# Mutations at the interface between a minibinder and MTH_1463

The surface that this binder covers on MTH_1463, an uncharacterized protein from Methanothermobacter thermautotrophicus, combines an exposed strand, a neighboring patch of nonpolar side chains, part of a helix and several polar loops. The binder is a miniprotein of 66 residues. All structures and changes in binding described here come from computation, not from laboratory measurement.

Target sequence: MEVFVMSTSLGDEVIVMQSRSYSCGPAALATVLRNLGVNCTEAELAELAGTDESGTTMYGLIVAATSKGLRARGVKMELNDLRKNHIVFVKYGDTCHYTVIMSMDERNVTLADPALGRITVKREIFSRIFTGNVLVVERPCD

Starting binder sequence: NPFFQEMVLESEEEFEFRAKAERAYLYLIEIKEGDEETRKRIKKKLRKLLKKFSEEELKKLIKMFQ

The two are predicted to dock like this:
Amino acid sequence: MEVFVMSTSLGDEVIVMQSRSYSCGPAALATVLRNLGVNCTEAELAELAGTDESGTTMYGLIVAATSKGLRARGVKMELNDLRKNHIVFVKYGDTCHYTVIMSMDERNVTLADPALGRITVKREIFSRIFTGNVLVVERPCD
Amino acid sequence: NPFFQEMVLESEEEFEFRAKAERAYLYLIEIKEGDEETRKRIKKKLRKLLKKFSEEELKKLIKMFQ
């Protein structure tokens, strides 16, 4: 039984939890890749993305996703454009963080968060920390 | 795990507290597992992080880590 894949939730979806204070990017990417049918560990993606104690750049995550055969791009979006599996860059206080959209309705955003697991926050709260920067990862078209 | 999974966060203050608490927990793991140089570096980051907690938040954090 792979502990990291099932460490925080036994529900319908697997959330990859970050193992280090700086590994939210590769953990978020691992969650999304699993939802797209590509199994990768946080550690593998961290190496591909160039993750270090300063964190992970959006470019690094794009390189990692592309290395695993996915299409990836960074996009600026408004809140209403967000969809399931979008990796979003948020900032609160001095903290920069990557998290994953699970769902959204008129009042709430549910996240597959690398630090906190499955959380639901009010849309108003999320709108104040969302930077507009989104990593979109997709299976390639043949 | 001292952090809440599958939860609803009602305020920005509550979200920020839980995010800071998880980071503190991860720093403690990195200190425990790291070599001497890593411990020095991460202890400095942890001290800076703890200054961002109010007195009441620190009391809550200590209870969560017990």
């Amino acid at each position: 039984m792979e502990v990291f894949v099932m460490s925080t939730s036994l529900g319908d979806e697997v959330i990859v939890m970050q193992s280090r204070s700086y590994s939210c990017g590769p953990a978020a990417l691992a969650t999304v890749l699993r939802n797209l049918g590509v199994n990768c560990t946080e550690a593998e993606l961290a190496e591909l993305a160039g993750t270090d104690e300063s964190g992970t750049t959006m470019y690094g995550l794009i390189v990692a996703a592309t290395s695993k055969g996915l299409r990836a791009r960074g996009v600026k979006m408004e809140l209403n454009d967000l969809r399931k599996n979008h990796i979003v860059f948020v900032k609160y206080g001095d903290t920069c963080h990557y998290t994953v959209i699970m769902s959204m309705d008129e009042r709430n955003v549910t996240l597959a968060d690398p630090a906190l697991g499955r959380i639901t926050v009010k849309r108003e709260i999320f709108s104040r920390i969302f930077t507009g920067n989104v990593l979109v990862v997709e299976r390639p078209c043949d | 795990n001292p952090f809440f999974q599958e939860m609803v966060l009602e305020s920005e203050e509550e979200f920020e507290f839980r995010a800071k608490a998880e980071r503190a927990y991860l720093y403690l793991i990195e200190i425990k597992e790291g070599d001497e140089e890593t411990r020095k570096r991460i202890k400095k980051k942890l001290r800076k992080l703890l200054k961002k907690f109010s007195e009441e938040e620190l009391k809550k954090l200590i209870k969560m880590f017990q």

In the starting design, binder residues M7 and L9 lie in a strand that forms backbone hydrogen bonds with target R118 and T120. The binder's first helix sets F15 among target Y92, L116, I119, V121 and I129, then runs past the target loop spanning Q18 to S21. From the second helix, R41 and K52 form salt bridges with target E53 and D94, respectively.

Each variant adds one mutation to the best design so far, and a mutation is carried forward only if it improves predicted binding.

## E12Q

Binder E12, in the first helix, forms a salt bridge with target R128. Predicted binding strength for the E12Q variant seems level with that of the starting design, so E12 stays. Glutamine only grazes target I125, R128 and I129, which suggests that the salt bridge contributes little on balance.

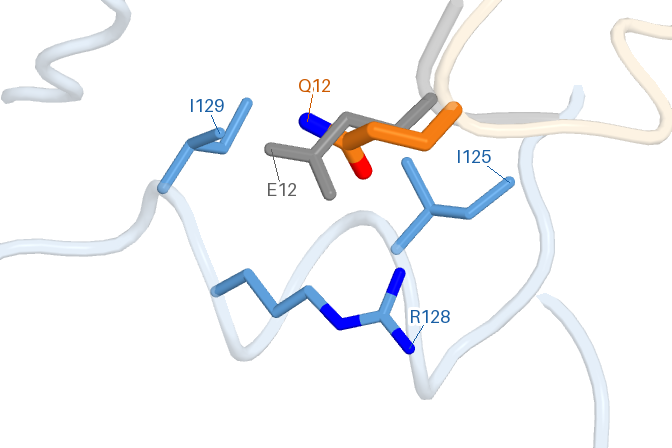
E12Q, with the old side chain in gray, the new one in orange, and target I125, R128 and I129 in blue. Only one of the repeated predictions is pictured each time, with dashes for its possible hydrogen bonds; the text follows the consensus of the predictions, so the two can differ.

## E16F

Binder E16, one helical turn along, has no steady contact with the target. For the binder carrying E16F, the modelled association is favored over that of the starting design, and the mutation is carried forward. The new ring rests against target Y92, the binder shifts, and its E12 gains contact with target I125. An aromatic side chain probably extends the nonpolar interface in a way that glutamate cannot.

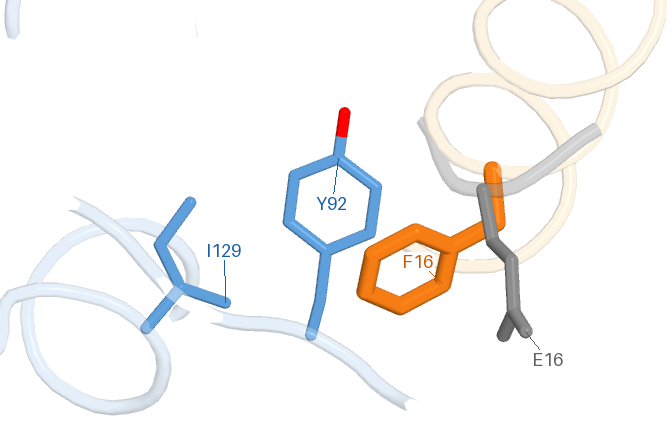
E16F beside target Y92 and I129.

## V8Q

V8, in the binder's strand, lightly brushes target T120. Following V8Q, predicted affinity is maintained relative to the best design so far, and valine stays. Glutamine lies more fully against T120, but the added contact brings no evident benefit, perhaps because the strands pair mainly through their backbones.

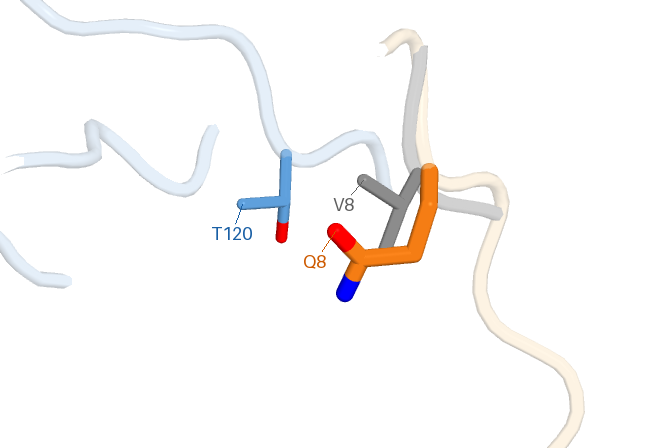
V8Q beside target T120.

## I29F

I29, in the binder's first helix, makes only glancing contact with target R20. Computed binding strength for the I29F variant seems lower than for the best design so far, and the mutation is dropped. Phenylalanine merely skims target S19 and R20, and these contacts do not explain the loss.

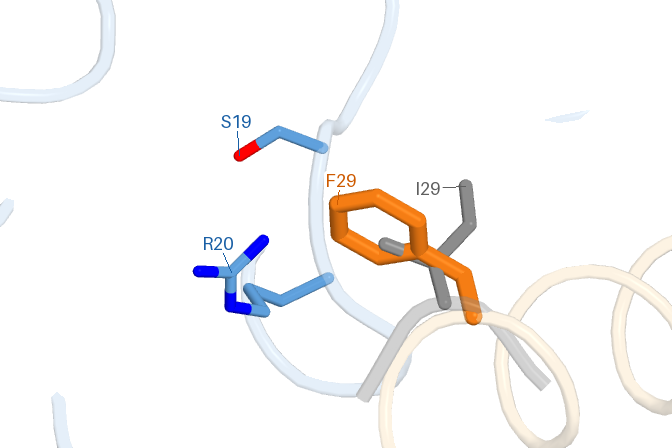
I29F near target S19 and R20.

## L26F

L26, in the same binder helix, nestles against target Q18, R20 and S21. With L26F, the predicted association is disfavored relative to the best design so far, so leucine remains. The ring keeps those neighbors and also reaches target S19 and A115. Touching more residues need not mean fitting better, and a large, rigid ring may suit this loop less well than leucine.

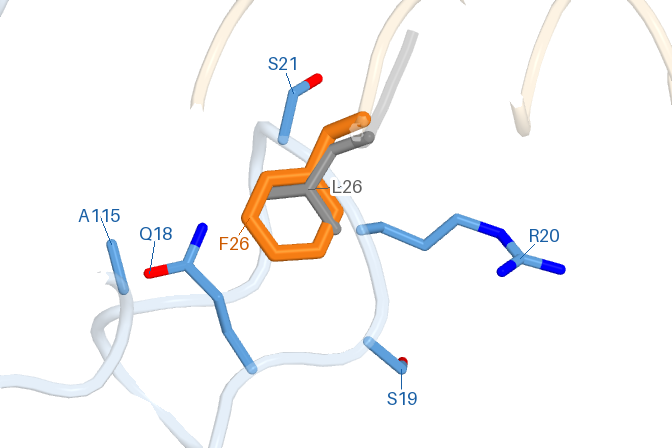
L26F with target Q18 to S21 and A115.

## L26R

L26R replaces the same leucine, lying against target Q18, R20 and S21, with a long, charged side chain. Predicted affinity decreases sharply from that of the best design so far, and the variant is set aside. Arginine donates a hydrogen bond to the backbone of Q18 and still meets S21, but no longer rests against R20. The new bond probably cannot repay the lost packing and the cost of placing a positive charge near R20.

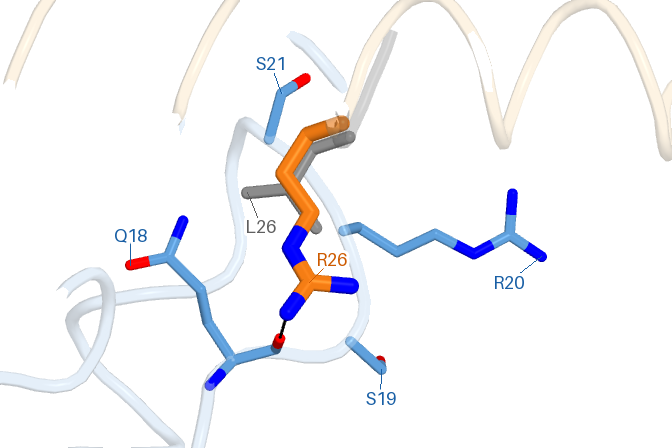
L26R with target Q18 to S21.

## E30Y

Binder E30, in the first helix, leans on target R20 and forms hydrogen bonds with both the backbone and side chain of target S21. Modelled binding strength for the E30Y variant seems far lower than for the best design so far, so E30 is retained. The variant cannot be placed reliably on the target, leaving its contacts unknown. A bulky phenol presumably cannot reproduce the carboxylate's hydrogen bonds.

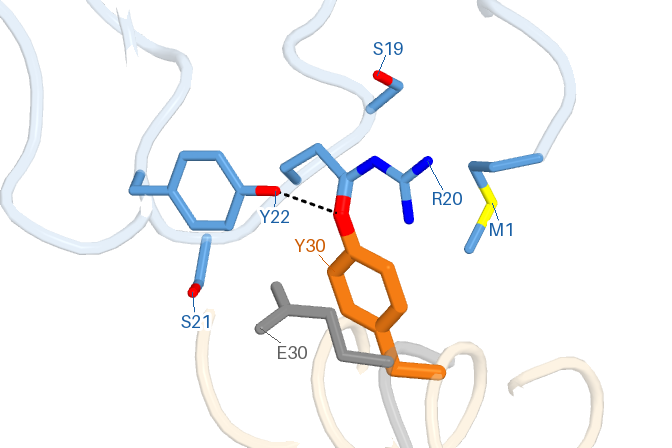
E30Y with target M1 and S19 to Y22.

## F4Y

F4, in the loop before the binder's strand, contacts target L10. For the binder carrying F4Y, the computed association is on par with the best design so far, and the mutation is not kept. Tyrosine makes only faint contact with L10, suggesting that little depends on this interaction.

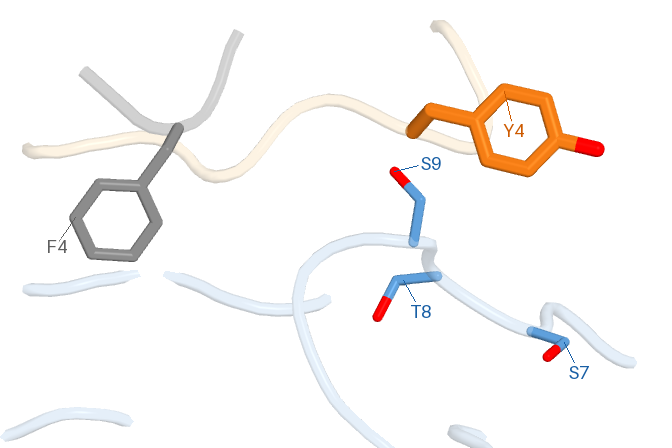
F4Y near target S7, T8 and S9, with the old binder laid onto the new pose.

## E10W

E10, in the loop after the binder's strand, scarcely reaches target K122. Following E10W, expected affinity holds at the level of the best design so far, so glutamate stays. Tryptophan settles against target I119, but the binder shifts, and its M7 and L9 lose their backbone hydrogen bonds to target T120. The new packing and the lost strand pairing may cancel out.

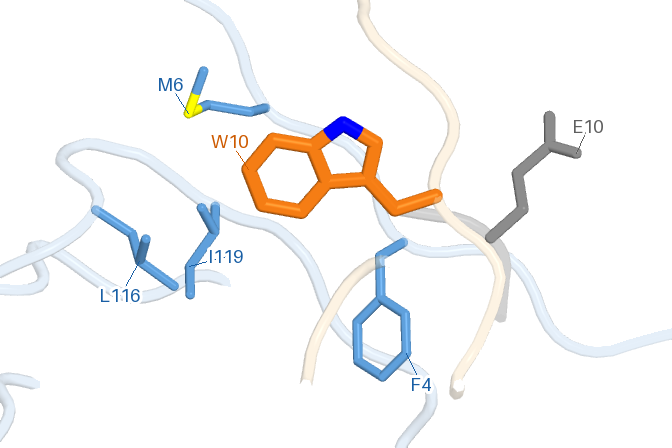
E10W with target F4, M6, L116 and I119, with the old binder laid onto the new pose.

## F16G

F16G removes the binder ring that rests against target Y92. Predicted binding strength for this variant seems much lower than for the best design so far, and F16 remains. No dependable model of the complex emerges. Phenylalanine outperforms both glutamate and glycine here, which points to the value of covering Y92, and glycine may also destabilize the helix.

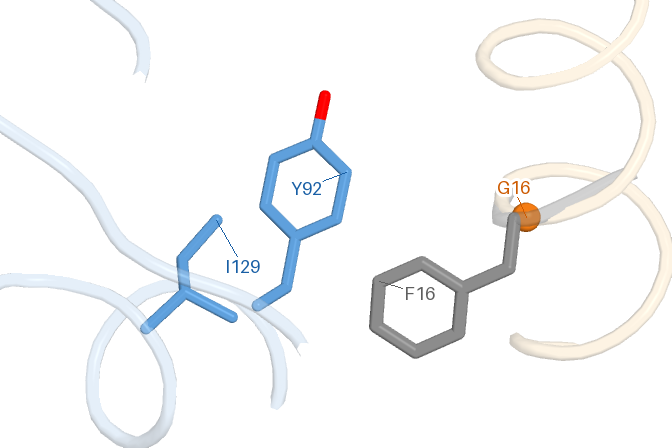
F16G beside target Y92 and I129, with the variant laid onto the earlier design's pose.

## L26N

L26N puts a polar amide in place of the binder leucine that meets target Q18, R20 and S21. The predicted association is strongly disfavored relative to the best design so far, and the mutation is discarded. The binder's position on the target becomes uncertain. Together with the phenylalanine and arginine results, this suggests that the site prefers a nonpolar side chain of moderate size.

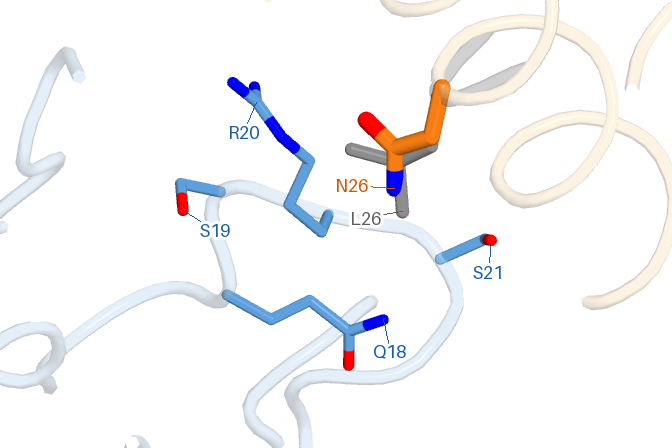
L26N with target Q18 to S21.

## M7I

M7, in the binder's strand, at this stage touches target I119 and pairs with the backbone of target T120. Following M7I, computed affinity matches that of the best design so far, so methionine stays. Isoleucine preserves these interactions and adds a backbone hydrogen bond with target R118. Either nonpolar side chain appears compatible with the strand pairing.

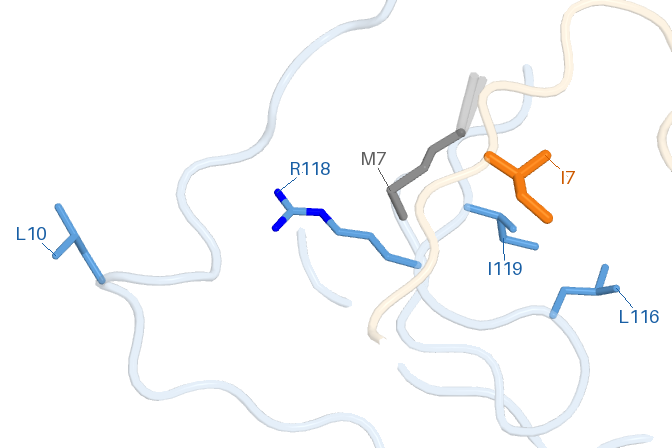
M7I with target L10, L116, R118 and I119.

## R18M

R18, in the binder's first helix, now just grazes target L116. Predicted binding strength for the R18M variant seems level with the best design so far, and arginine is retained. Methionine sits more snugly against L116, a reasonable nonpolar match, but apparently adds too little to matter.

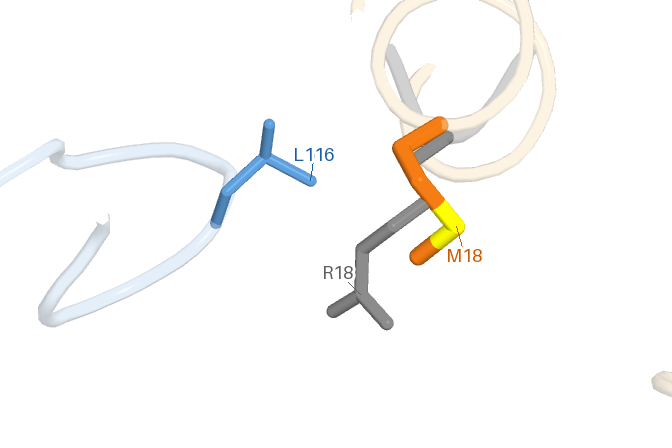
R18M beside target L116.

## E22S

Binder E22, in the first helix, lies against target A115. For the binder carrying E22S, the modelled association is favored over the best design so far, and the mutation joins E16F. Serine keeps the contact with A115 and forms a hydrogen bond to its backbone. A small hydroxyl probably suits this close approach better than a long, charged side chain that is costly to shield from water.

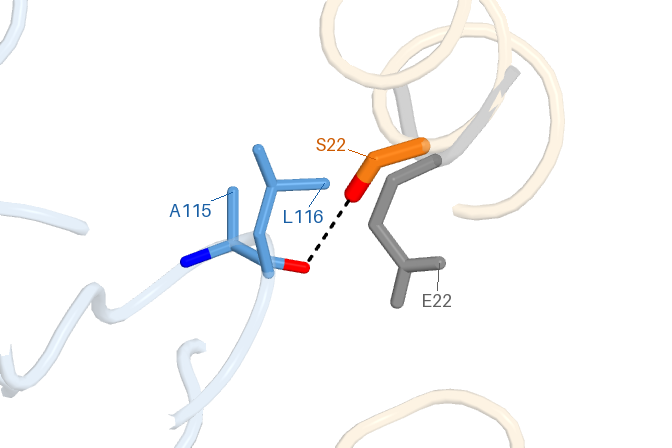
E22S beside target A115 and L116.

## E30L

E30L substitutes a nonpolar side chain for the binder glutamate that touches target R20 and hydrogen bonds with target S21. Predicted affinity falls steeply from that of the best design so far, so E30 stays. No trustworthy placement of the binder results. Since neither leucine nor tyrosine can stand in for glutamate, its hydrogen bonds to S21 are the likely requirement.

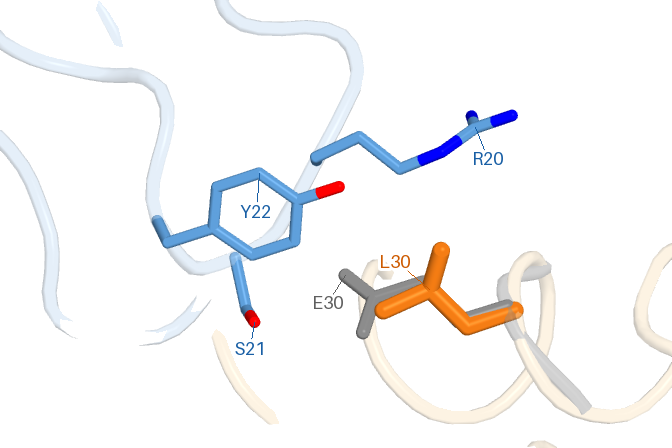
E30L with target R20, S21 and Y22, with the variant laid onto the earlier design's pose.

## S11T

S11, in the loop just before the binder's first helix, has marginal contact with target I125. Computed binding strength for the S11T variant seems about equal to that of the best design so far, and serine remains. Threonine touches I125 just as lightly, so its extra methyl group apparently finds little to cover.

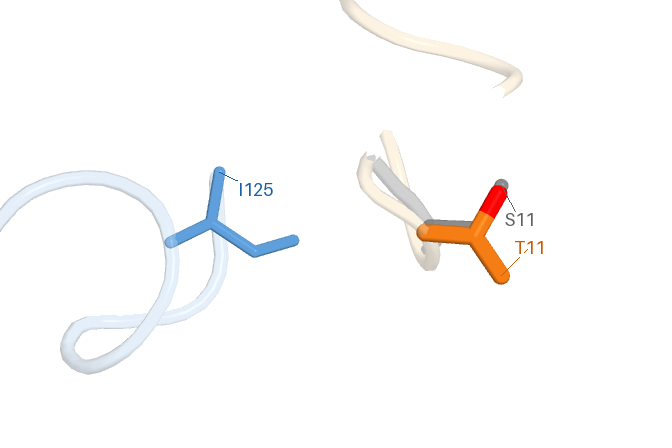
S11T near target I125.

## F4N

In the current model, binder F4 rests against target M17. With F4N, the predicted association is favored over the best design so far, and the mutation is carried forward. Asparagine still contacts M17, while binder F3 moves against target L116. Binder F15, F16 and R18 lose contact with target V121, I129 and L116, respectively. Replacing the ring, which tyrosine preserved, may let the loop settle more favorably, although these mixed changes leave the cause uncertain.

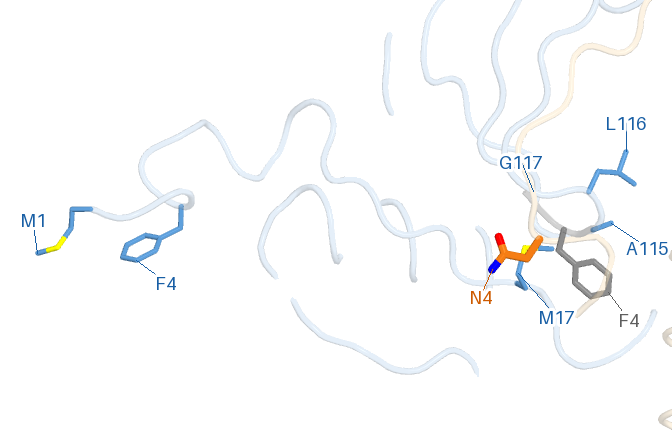
F4N with target M1, F4, M17 and A115 to G117.

## F3V

F3, in the same binder loop, lies against target L116. Following F3V, predicted affinity decreases relative to the best design so far, and phenylalanine stays. Valine hardly reaches L116, and binder Q5 loses its backbone hydrogen bond with target R118, although binder F15 and F16 regain contact with target V121 and I129. The larger side chain probably helps hold the loop against the target.

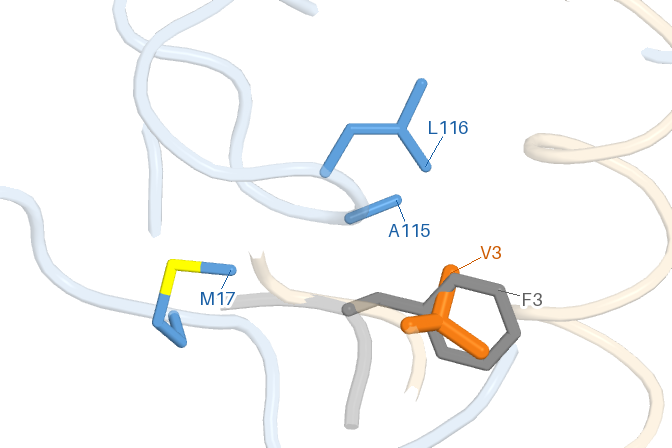
F3V with target M17, A115 and L116.

## F4N/E16F/E22S

The best design overall carries F4N/E16F/E22S. It is predicted to bind far better than the starting design, and its interface is modelled with confidence.

Final binder sequence: NPFNQEMVLESEEEFFFRAKASRAYLYLIEIKEGDEETRKRIKKKLRKLLKKFSEEELKKLIKMFQ

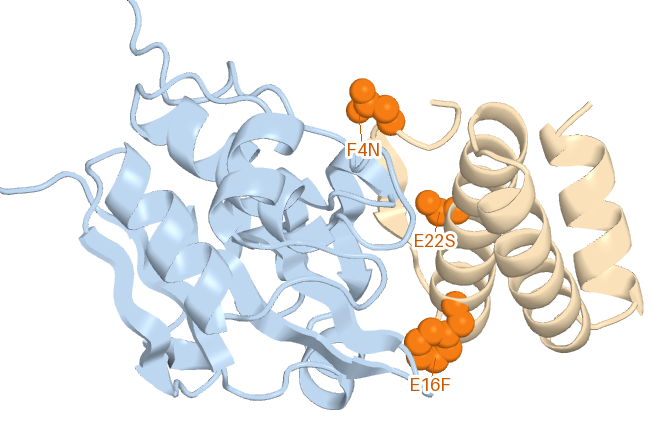
The whole final complex, with the target in pale blue, the binder in pale orange and the side chains of F4N/E16F/E22S as orange spheres.

The predictions favor a binder that pairs its backbone with target R118 and T120, here through positions 5, 7 and 9, and covers the adjoining nonpolar patch. Binder F15 sits in that patch, a phenylalanine at position 16 covers target Y92, and another at position 3 serves better than valine against target L116. At binder position 4, asparagine is preferred to an aromatic ring.

Along the target's loops, the predictions favor a small hydrogen bonding side chain at binder position 22 for the backbone of target A115, leucine at position 26 against target Q18 to S21, and glutamate at position 30 for target S21. The mutations tried at binder positions 7, 8, 10, 11, 12 and 18 make little predicted difference. The changes to avoid most are glycine at 16, arginine or asparagine at 26, and tyrosine or leucine at 30, with smaller predicted penalties for phenylalanine at 26 or 29 and valine at 3.